# Designing a minibinder against a Tritonibacter BLUF domain protein

A surface that mixes greasy side chains with exposed backbone poses a chemical problem: a binder must cover the nonpolar patches without stranding polar groups that give up their water. Here the surface belonged to a BLUF domain-containing protein from Tritonibacter, and the binder was a helical protein of 73 residues. All structures and binding effects were computed, not measured.

Target sequence: MKHAKTKVEDITCSETGSAMLFRLLYKAKATYPPYTFHDLDILRAATEFNGANQITGFLVRSQHEYVQVLEGERSAVLDLVQRIARDQRLFDYRDIWSDKIEARMFSQWHMGYHIIGRQENGLPHRLNLLTVNSAPSLKQRAIHELAQLALERYSEPSLQQ

Starting binder: MEEWIEEFMEKFMEEFKKRAKGAPPAGVKRVFFEIMEEYLKKLRKRGISEEEYEEIGELFLMRFEELQRFARR

Structure prediction before any mutation:
């Protein structure tokens, strides 16, 4: 017999709460070189917008690409990526993975940032190799590895101590 | 790098540390960008070369990246 609790899963407190949580991973090509004000302008705008809209995420910059994970209410995340896709500081936007989620993995950052070429470790290998055609399980593993890297190396800044 | 750029960035970091003191973690990055904008206005009034502007941009980005790493102890 079907599980009555399975039906309850469709009407969870998270679903009946304020909003469905959503996560989206995209890749895009960078118009400008790294280590310029262009990245700072992106980070400033993202800090403001994401803070106001309860969006969390992490941005990875390589020599030629941005890779970003965004989390939040679905309509807010989708609105943000429409803005990103029109941003002249990037092009060739590709939605790599998206789905509803039950919990954030990047809750500590409205916009975390990692730039490759200044660190020995650089971009996690799986993120660098992802394409639209990559298997869904590979995409999810790469996102988890990014979250682990972010937690081990970065935090929202605090100057209280 | 030119000495005035080093002094400019040192003054920025001093002001940042003062104004960010006591801010919640989520507010520290906002304070960074607020002061950066104030300092960029000073650069526009001064009139600087494109090369100087790019060098200062790199220094701000390096400071932002350090800020992020330093908070993770």
């Amino acid at each position: 017999m079907k599980h009555a609790k399975t039906k309850v899963e469709d009407i969870t407190c998270s679903e009946t709460g304020s909003a469905m949580l959503f996560r989206l991973l995209y890749k895009a090509k960078a118009t400008y070189p790294p280590y310029t004000f262009h990245d700072l302008d992106i980070l400033r705008a993202a800090t403001e917008f994401n803070g106001a809209n309860q969006i969390t995420g992490f941005l990875v910059r390589s020599q030629h690409e941005y890779v970003q994970v965004l989390e939040g209410e679905r309509s807010a995340v989708l609105d943000l990526v429409q803005r990103i896709a029109r941003d002249q500081r990037l092009f060739d936007y590709r939605d790599i993975w998206s789905d509803k989620i039950e919990a954030r993995m990047f809750s500590q950052w409205h916009m975390g940032y990692h730039i490759i070429g200044r660190q020995e470790n650089g971009l996690p290998h799986r993120l660098n190799l992802l394409t639209v055609n990559s298997a869904p399980s590979l995409k999810q593993r790469a996102i988890h590895e990014l979250a682990q890297l972010a937690l081990e190396r970065y935090s929202e800044p605090s100057l209280q101590q | 790098m030119e000495e005035w750029i080093e002094e400019f960035m040192e003054k920025f970091m001093e002001e940042f540390k003062k104004r960010a003191k006591g801010a919640p973690p989520a507010g520290v990055k906002r304070v960074f960008f607020e002061i950066m904008e104030e300092y960029l206005k000073k650069l526009r009034k001064r009139g600087i070369s494109e090369e100087e502007y790019e060098e200062i941009g790199e220094l701000f980005l390096m400071r932002f990246e350090e800020l992020q790493r330093f908070a993770r102890r």

Each step changed the parent, the best binder so far. Initially, the binder's second and third helices lay against target Y35, F37, L40 and L43, and reached toward target Y113 and Y154.

## Step 1: I56Y + M62E + E65Y

Following I56Y + M62E + E65Y, predicted binding was far weaker. In the third helix, Y65 gained packing on target Y113 and Y154 and a hydrogen bond to the Y113 backbone. However, Y56 lost isoleucine's contact with target F37, E62 found no steady partner, and the pose shifted. The new contacts apparently could not compensate.

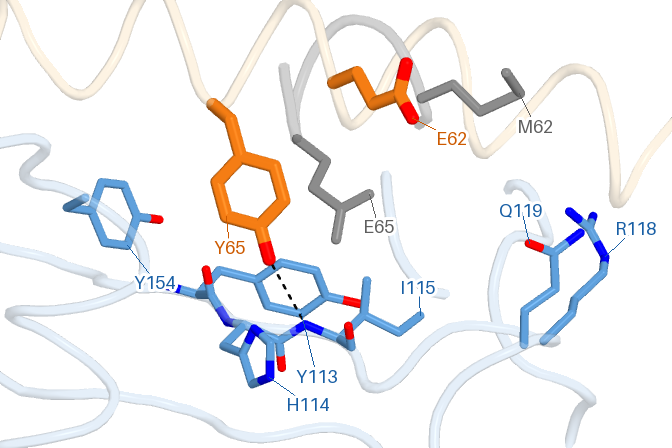
E65Y and M62E near target Y113, R118 and Y154, with old side chains gray, new ones orange and target residues blue. In every panel, a dashed line is a polar contact in that particular model; the description keeps to bonds found in a majority of the models.

## Step 2: V28S + F33E + L61Y

Per the model, V28S + F33E + L61Y moved binding sharply downward, leaving no reliable pose. Binder V28 had lacked steady contacts, but F33 had covered target L43, R44 and T47, and L61 had touched target Y35, L40 and Y113. Burying a carboxylate or crowding in a ring could each have been costly.

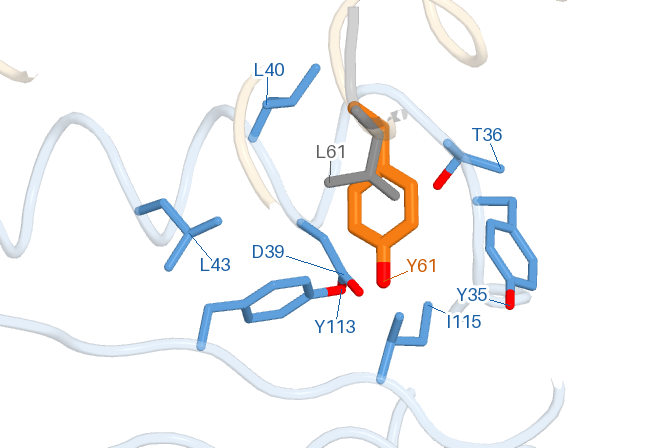
L61Y, overlaid on the parent's pose, near target Y35, L40 and Y113.

## Step 3: E58A + E65Q + R69K

For E58A + E65Q + R69K, the prediction was an increase in binding. Binder E65 had only grazed target I115 and Y154; Q65 hydrogen-bonded to Y154 and the I115 backbone. An amide can donate hydrogen bonds where a carboxylate cannot, which plausibly helped. A58 and K69 retained contact with target Y35 and Y154, respectively, although binder E37 lost its salt bridge to target R44. This became the parent.

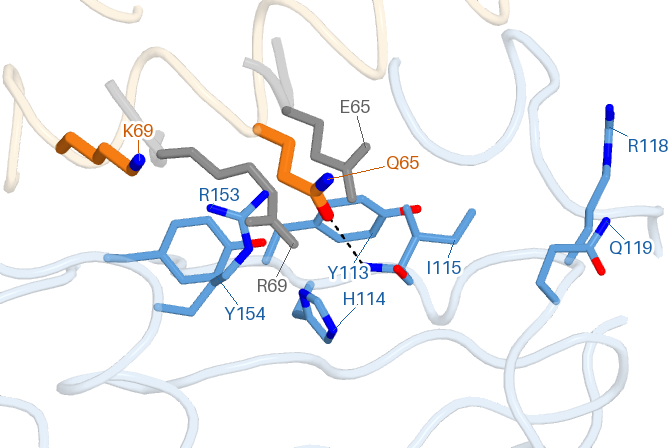
E65Q and R69K near target I115 and Y154.

## Step 4: A58N + Q65R + E66L

In silico, A58N + Q65R + E66L greatly lowered affinity. Binder R65 lay against target Y35 and I115 but made neither of glutamine's hydrogen bonds, a likely cost. N58 still touched target Y35, and position 66 remained without a steady partner.

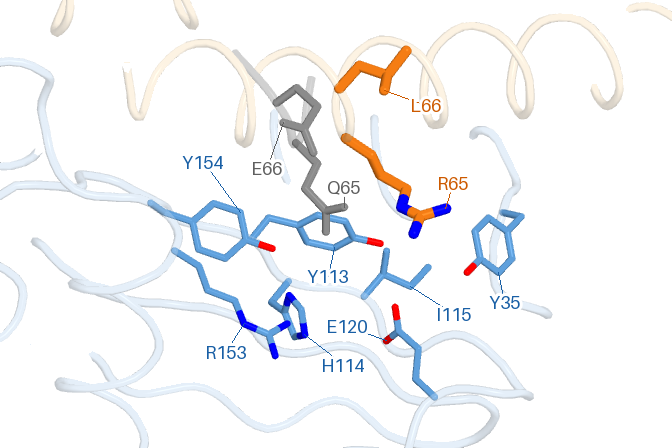
Q65R and E66L near target Y35, I115 and Y154.

## Step 5: F33W + L40W

With F33W + L40W, the binder fell far below the parent in predicted binding. In the second helix, W33 kept target L43 and R44 and added target L40, while W40 stayed on target F37. The contacts did not explain the loss, though the larger rings may have fitted poorly.

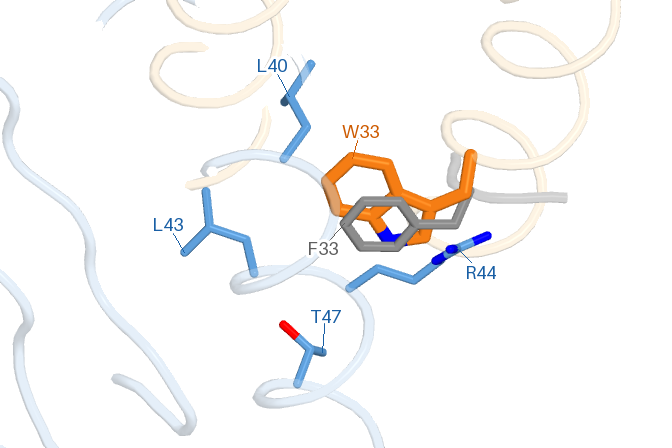
F33W beside target L40, L43, R44 and T47.

## Step 6: M1P + Y53T + R72E

After M1P + Y53T + R72E, the binder was expected to bind less tightly. T53 still touched target F37, position 1 stayed off the interface, and position 72 only brushed target Q108 before and after. These contacts offered no clear cause.

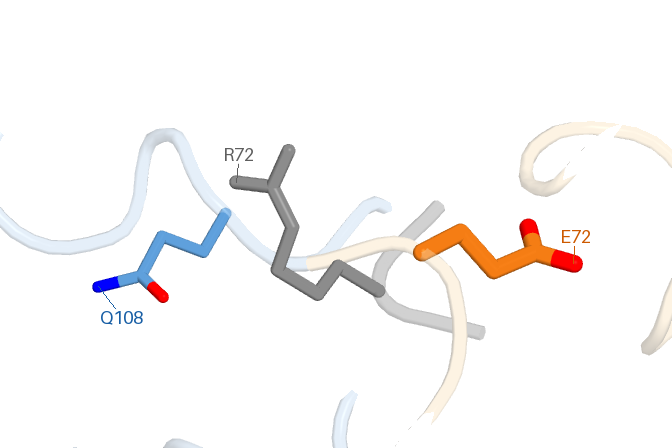
R72E near target Q108.

## Step 7: M36I + F64Q + K69M

Modelled binding after M36I + F64Q + K69M dropped steeply, and no dependable pose emerged. The original side chains had rested on target L40, L43 and Y154, respectively. Replacing a ring with an amide beside target L43 was a plausible culprit, but was not tested alone.

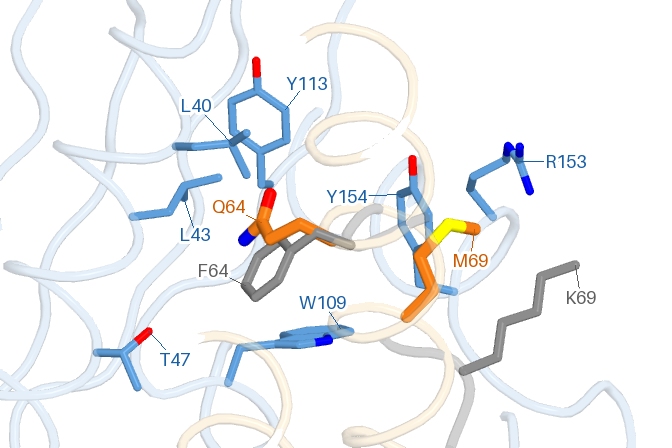
K69M and F64Q, overlaid on the parent's pose, near target L43 and Y154.

## Step 8: G57A + L61S

G57A + L61S registered as a gain in predicted binding. Where glycine had made only glancing contact, A57 packed against target T36 and F37; alanine also favors a helix. S61 kept target Y35 but gave up D39, L40 and Y113, while binder F33 reached target L40 and Q65 reached target Y113. The smaller residue may have let the helices settle closer. Both changes were kept.

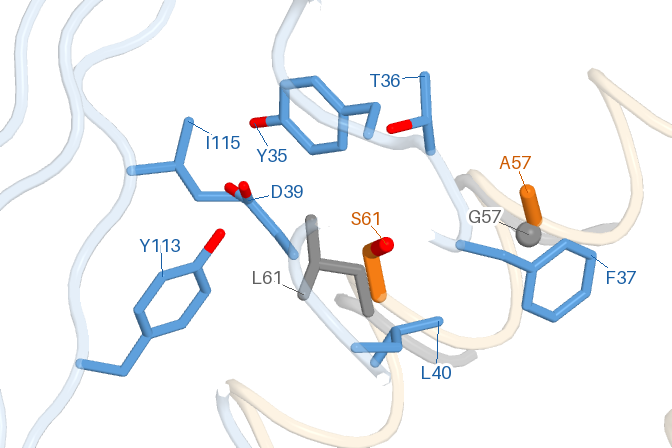
L61S and G57A near target Y35, T36, F37 and L40.

## Step 9: K29G + F64Y + Q68D

In the calculations, K29G + F64Y + Q68D raised affinity. Binder K29 had hydrogen-bonded to the target's M111 backbone; with glycine there, Y64 bonded to that backbone instead, while packing on target L43 and Y113. Tyrosine seemed suited to both jobs. D68 traded target Y113 and Y154 for a hydrogen bond to W109, whose indole can donate to a carboxylate. All three were carried forward.

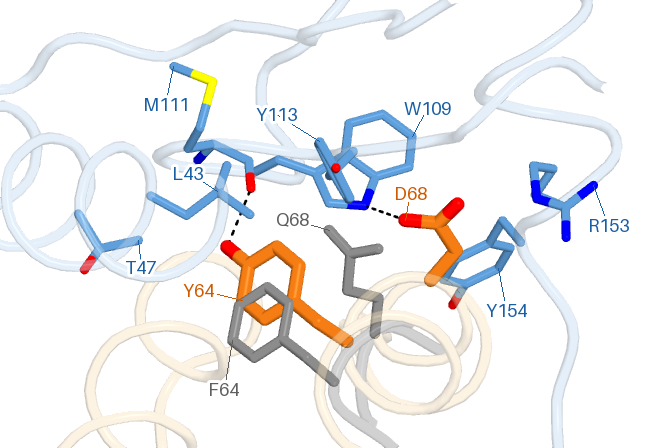
Q68D and F64Y near target L43, W109, M111 and Y113.

## Step 10: A26L + L67S

Assessed with A26L + L67S, the binder outperformed the parent in predicted binding. Binder A26 had touched target H110 and bonded to it through the backbone. L26 lost that bond but spread across target Q108, W109 and H110, probably burying more surface. Position 67 had no steady contact either way, while binder K69 gained a bond to the target's R153 backbone. This became the parent.

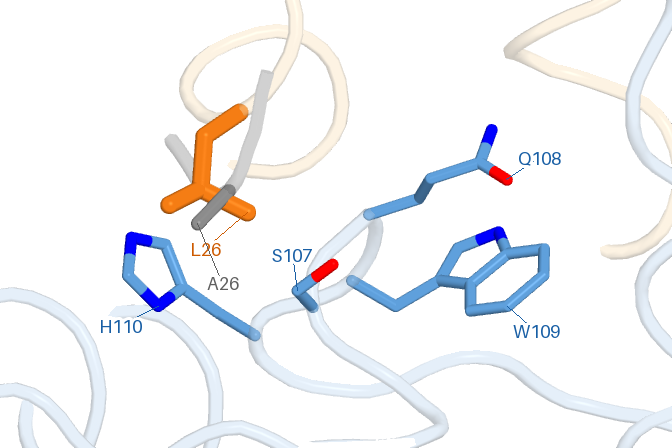
A26L beside target Q108, W109 and H110.

## Step 11: L40F + Q65S

Following L40F + Q65S, predicted binding was weaker. Binder F40 stayed on target F37. S65 touched target Y113 and bonded through its backbone to target R153, but lost glutamine's bonds to target I115 and Y154. Serine was presumably too short to bridge them.

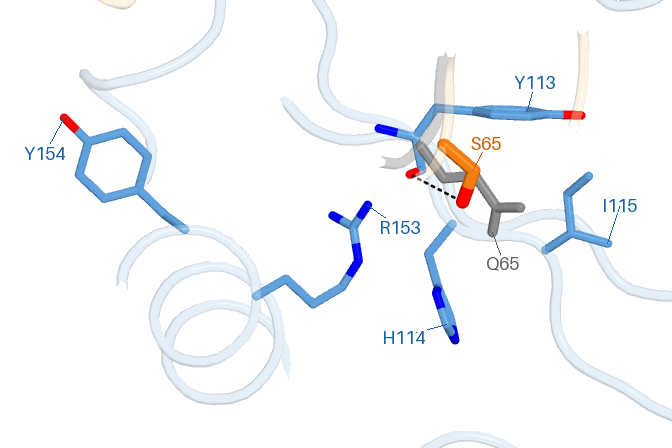
Q65S near target Y113, I115, R153 and Y154.

## Step 12: M36A + Y53L + E66N

Per the model, M36A + Y53L + E66N sent binding far downward. Binder M36 had covered target F37 and L40, and alanine reached neither, perhaps leaving a gap. L53 kept target F37, while N66 lost glutamate's contact with target Y154.

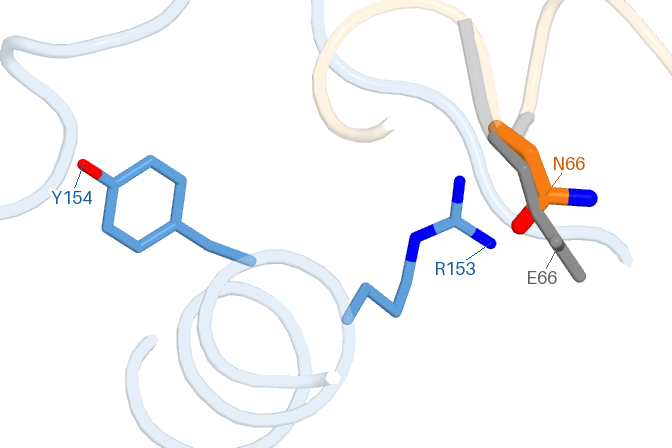
E66N near target R153 and Y154.

## Step 13: E2A + R46L + Y53L

For E2A + R46L + Y53L, the prediction was a large decrease in binding, without a trustworthy pose. Of the three binder residues, only Y53 had steadily touched the target, at F37. The contacts alone could not account for so large a loss.

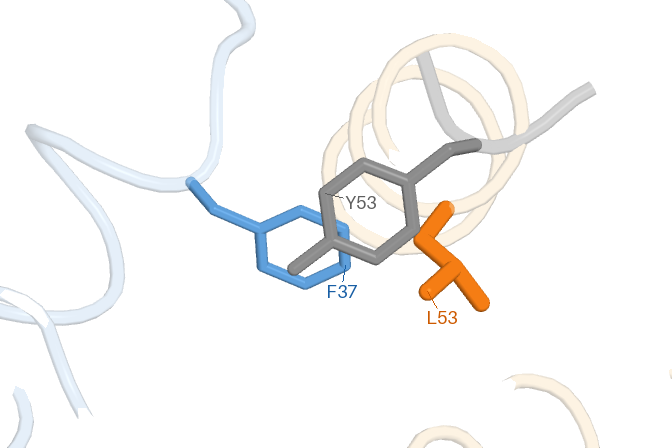
Y53L, overlaid on the parent's pose, beside target F37.

## Step 14: E3Q + G27D + Y53L

In silico, E3Q + G27D + Y53L left affinity about the same, and the parent was retained. Positions 3 and 27 made no steady contacts, and L53 only skimmed target F37. Leucine was thus tolerated here, suggesting that Y53L alone had not caused the previous two losses.

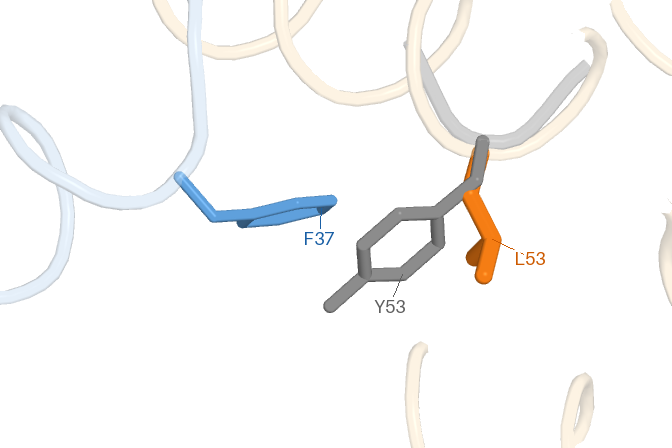
Y53L beside target F37.

## Step 15: R44K + I48A

With R44K + I48A, the binder performed like the parent in predicted binding. Neither binder position, in the second helix and the following loop, engaged the target before or after, consistent with these changes mattering little. The parent stayed.

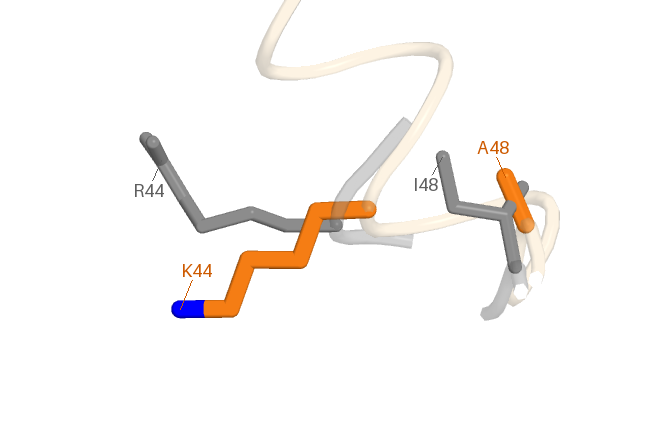
R44K and I48A, with no target residue close enough to draw.

## Step 16: F33W + A57Y + Q65Y

After F33W + A57Y + Q65Y, the binder was expected to bind far less tightly, and its pose could not be placed with confidence. Binder F33 had rested on the target's L40–T47 helix, A57 on target T36 and F37, and Q65 between target I115 and Y154. Added bulk at all three may have prevented a fit.

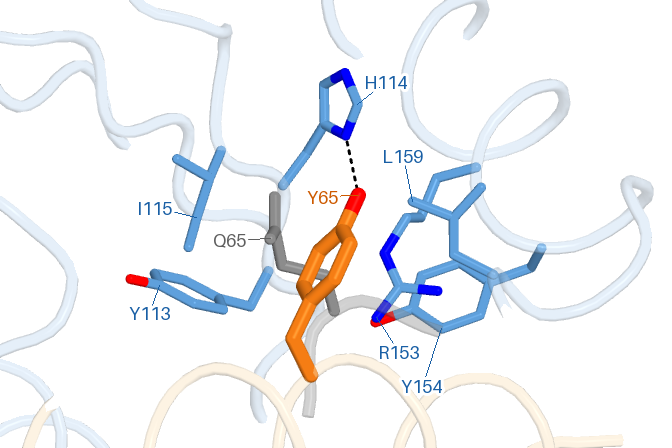
Q65Y near target Y113, I115 and Y154.

## What this target wants

The design from step 10 was the best overall, with a confidently modelled interface and far stronger predicted binding than the start.

Final binder: MEEWIEEFMEKFMEEFKKRAKGAPPLGVGRVFFEIMEEYLKKLRKRGISEEEYEEIAALFSMRYQESDKFARR

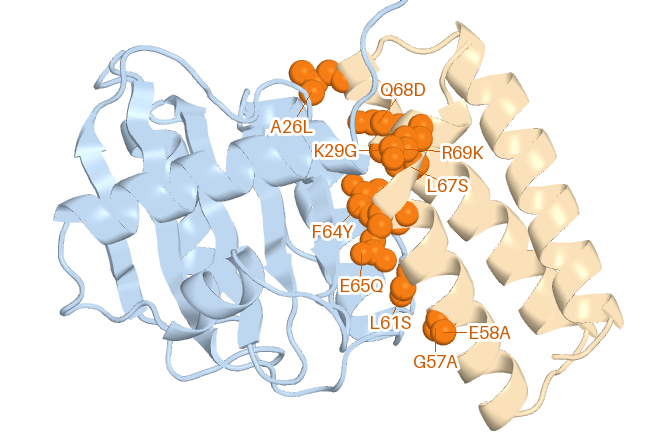
The final complex, with the target pale blue, the binder pale orange and side chains that differ from the start as orange spheres.

The predictions favored a closely fitted nonpolar cover for target F37, L40 and L43, supplied by binder F33, M36, L40 and F60. Beside it, they favored small residues, A57, A58 and S61, against target Y35–F37, and a leucine at 26 over target Q108–H110.

Along the polar edge, they favored well-placed hydrogen bonds: binder Y64 to the target's M111 backbone, Q65 to target I115 and Y154, D68 to target W109, and K69 to the target's R153 backbone. Position 65 had the most consistent evidence, since every variant replacing its glutamine fared worse.

Designs were disfavored when they carried tryptophan or glutamate at 33, alanine or isoleucine at 36, glutamine at 64, or large rings at 40, 56, 57 or 61. Because changes always came in groups, these preferences remained inferences about individual positions.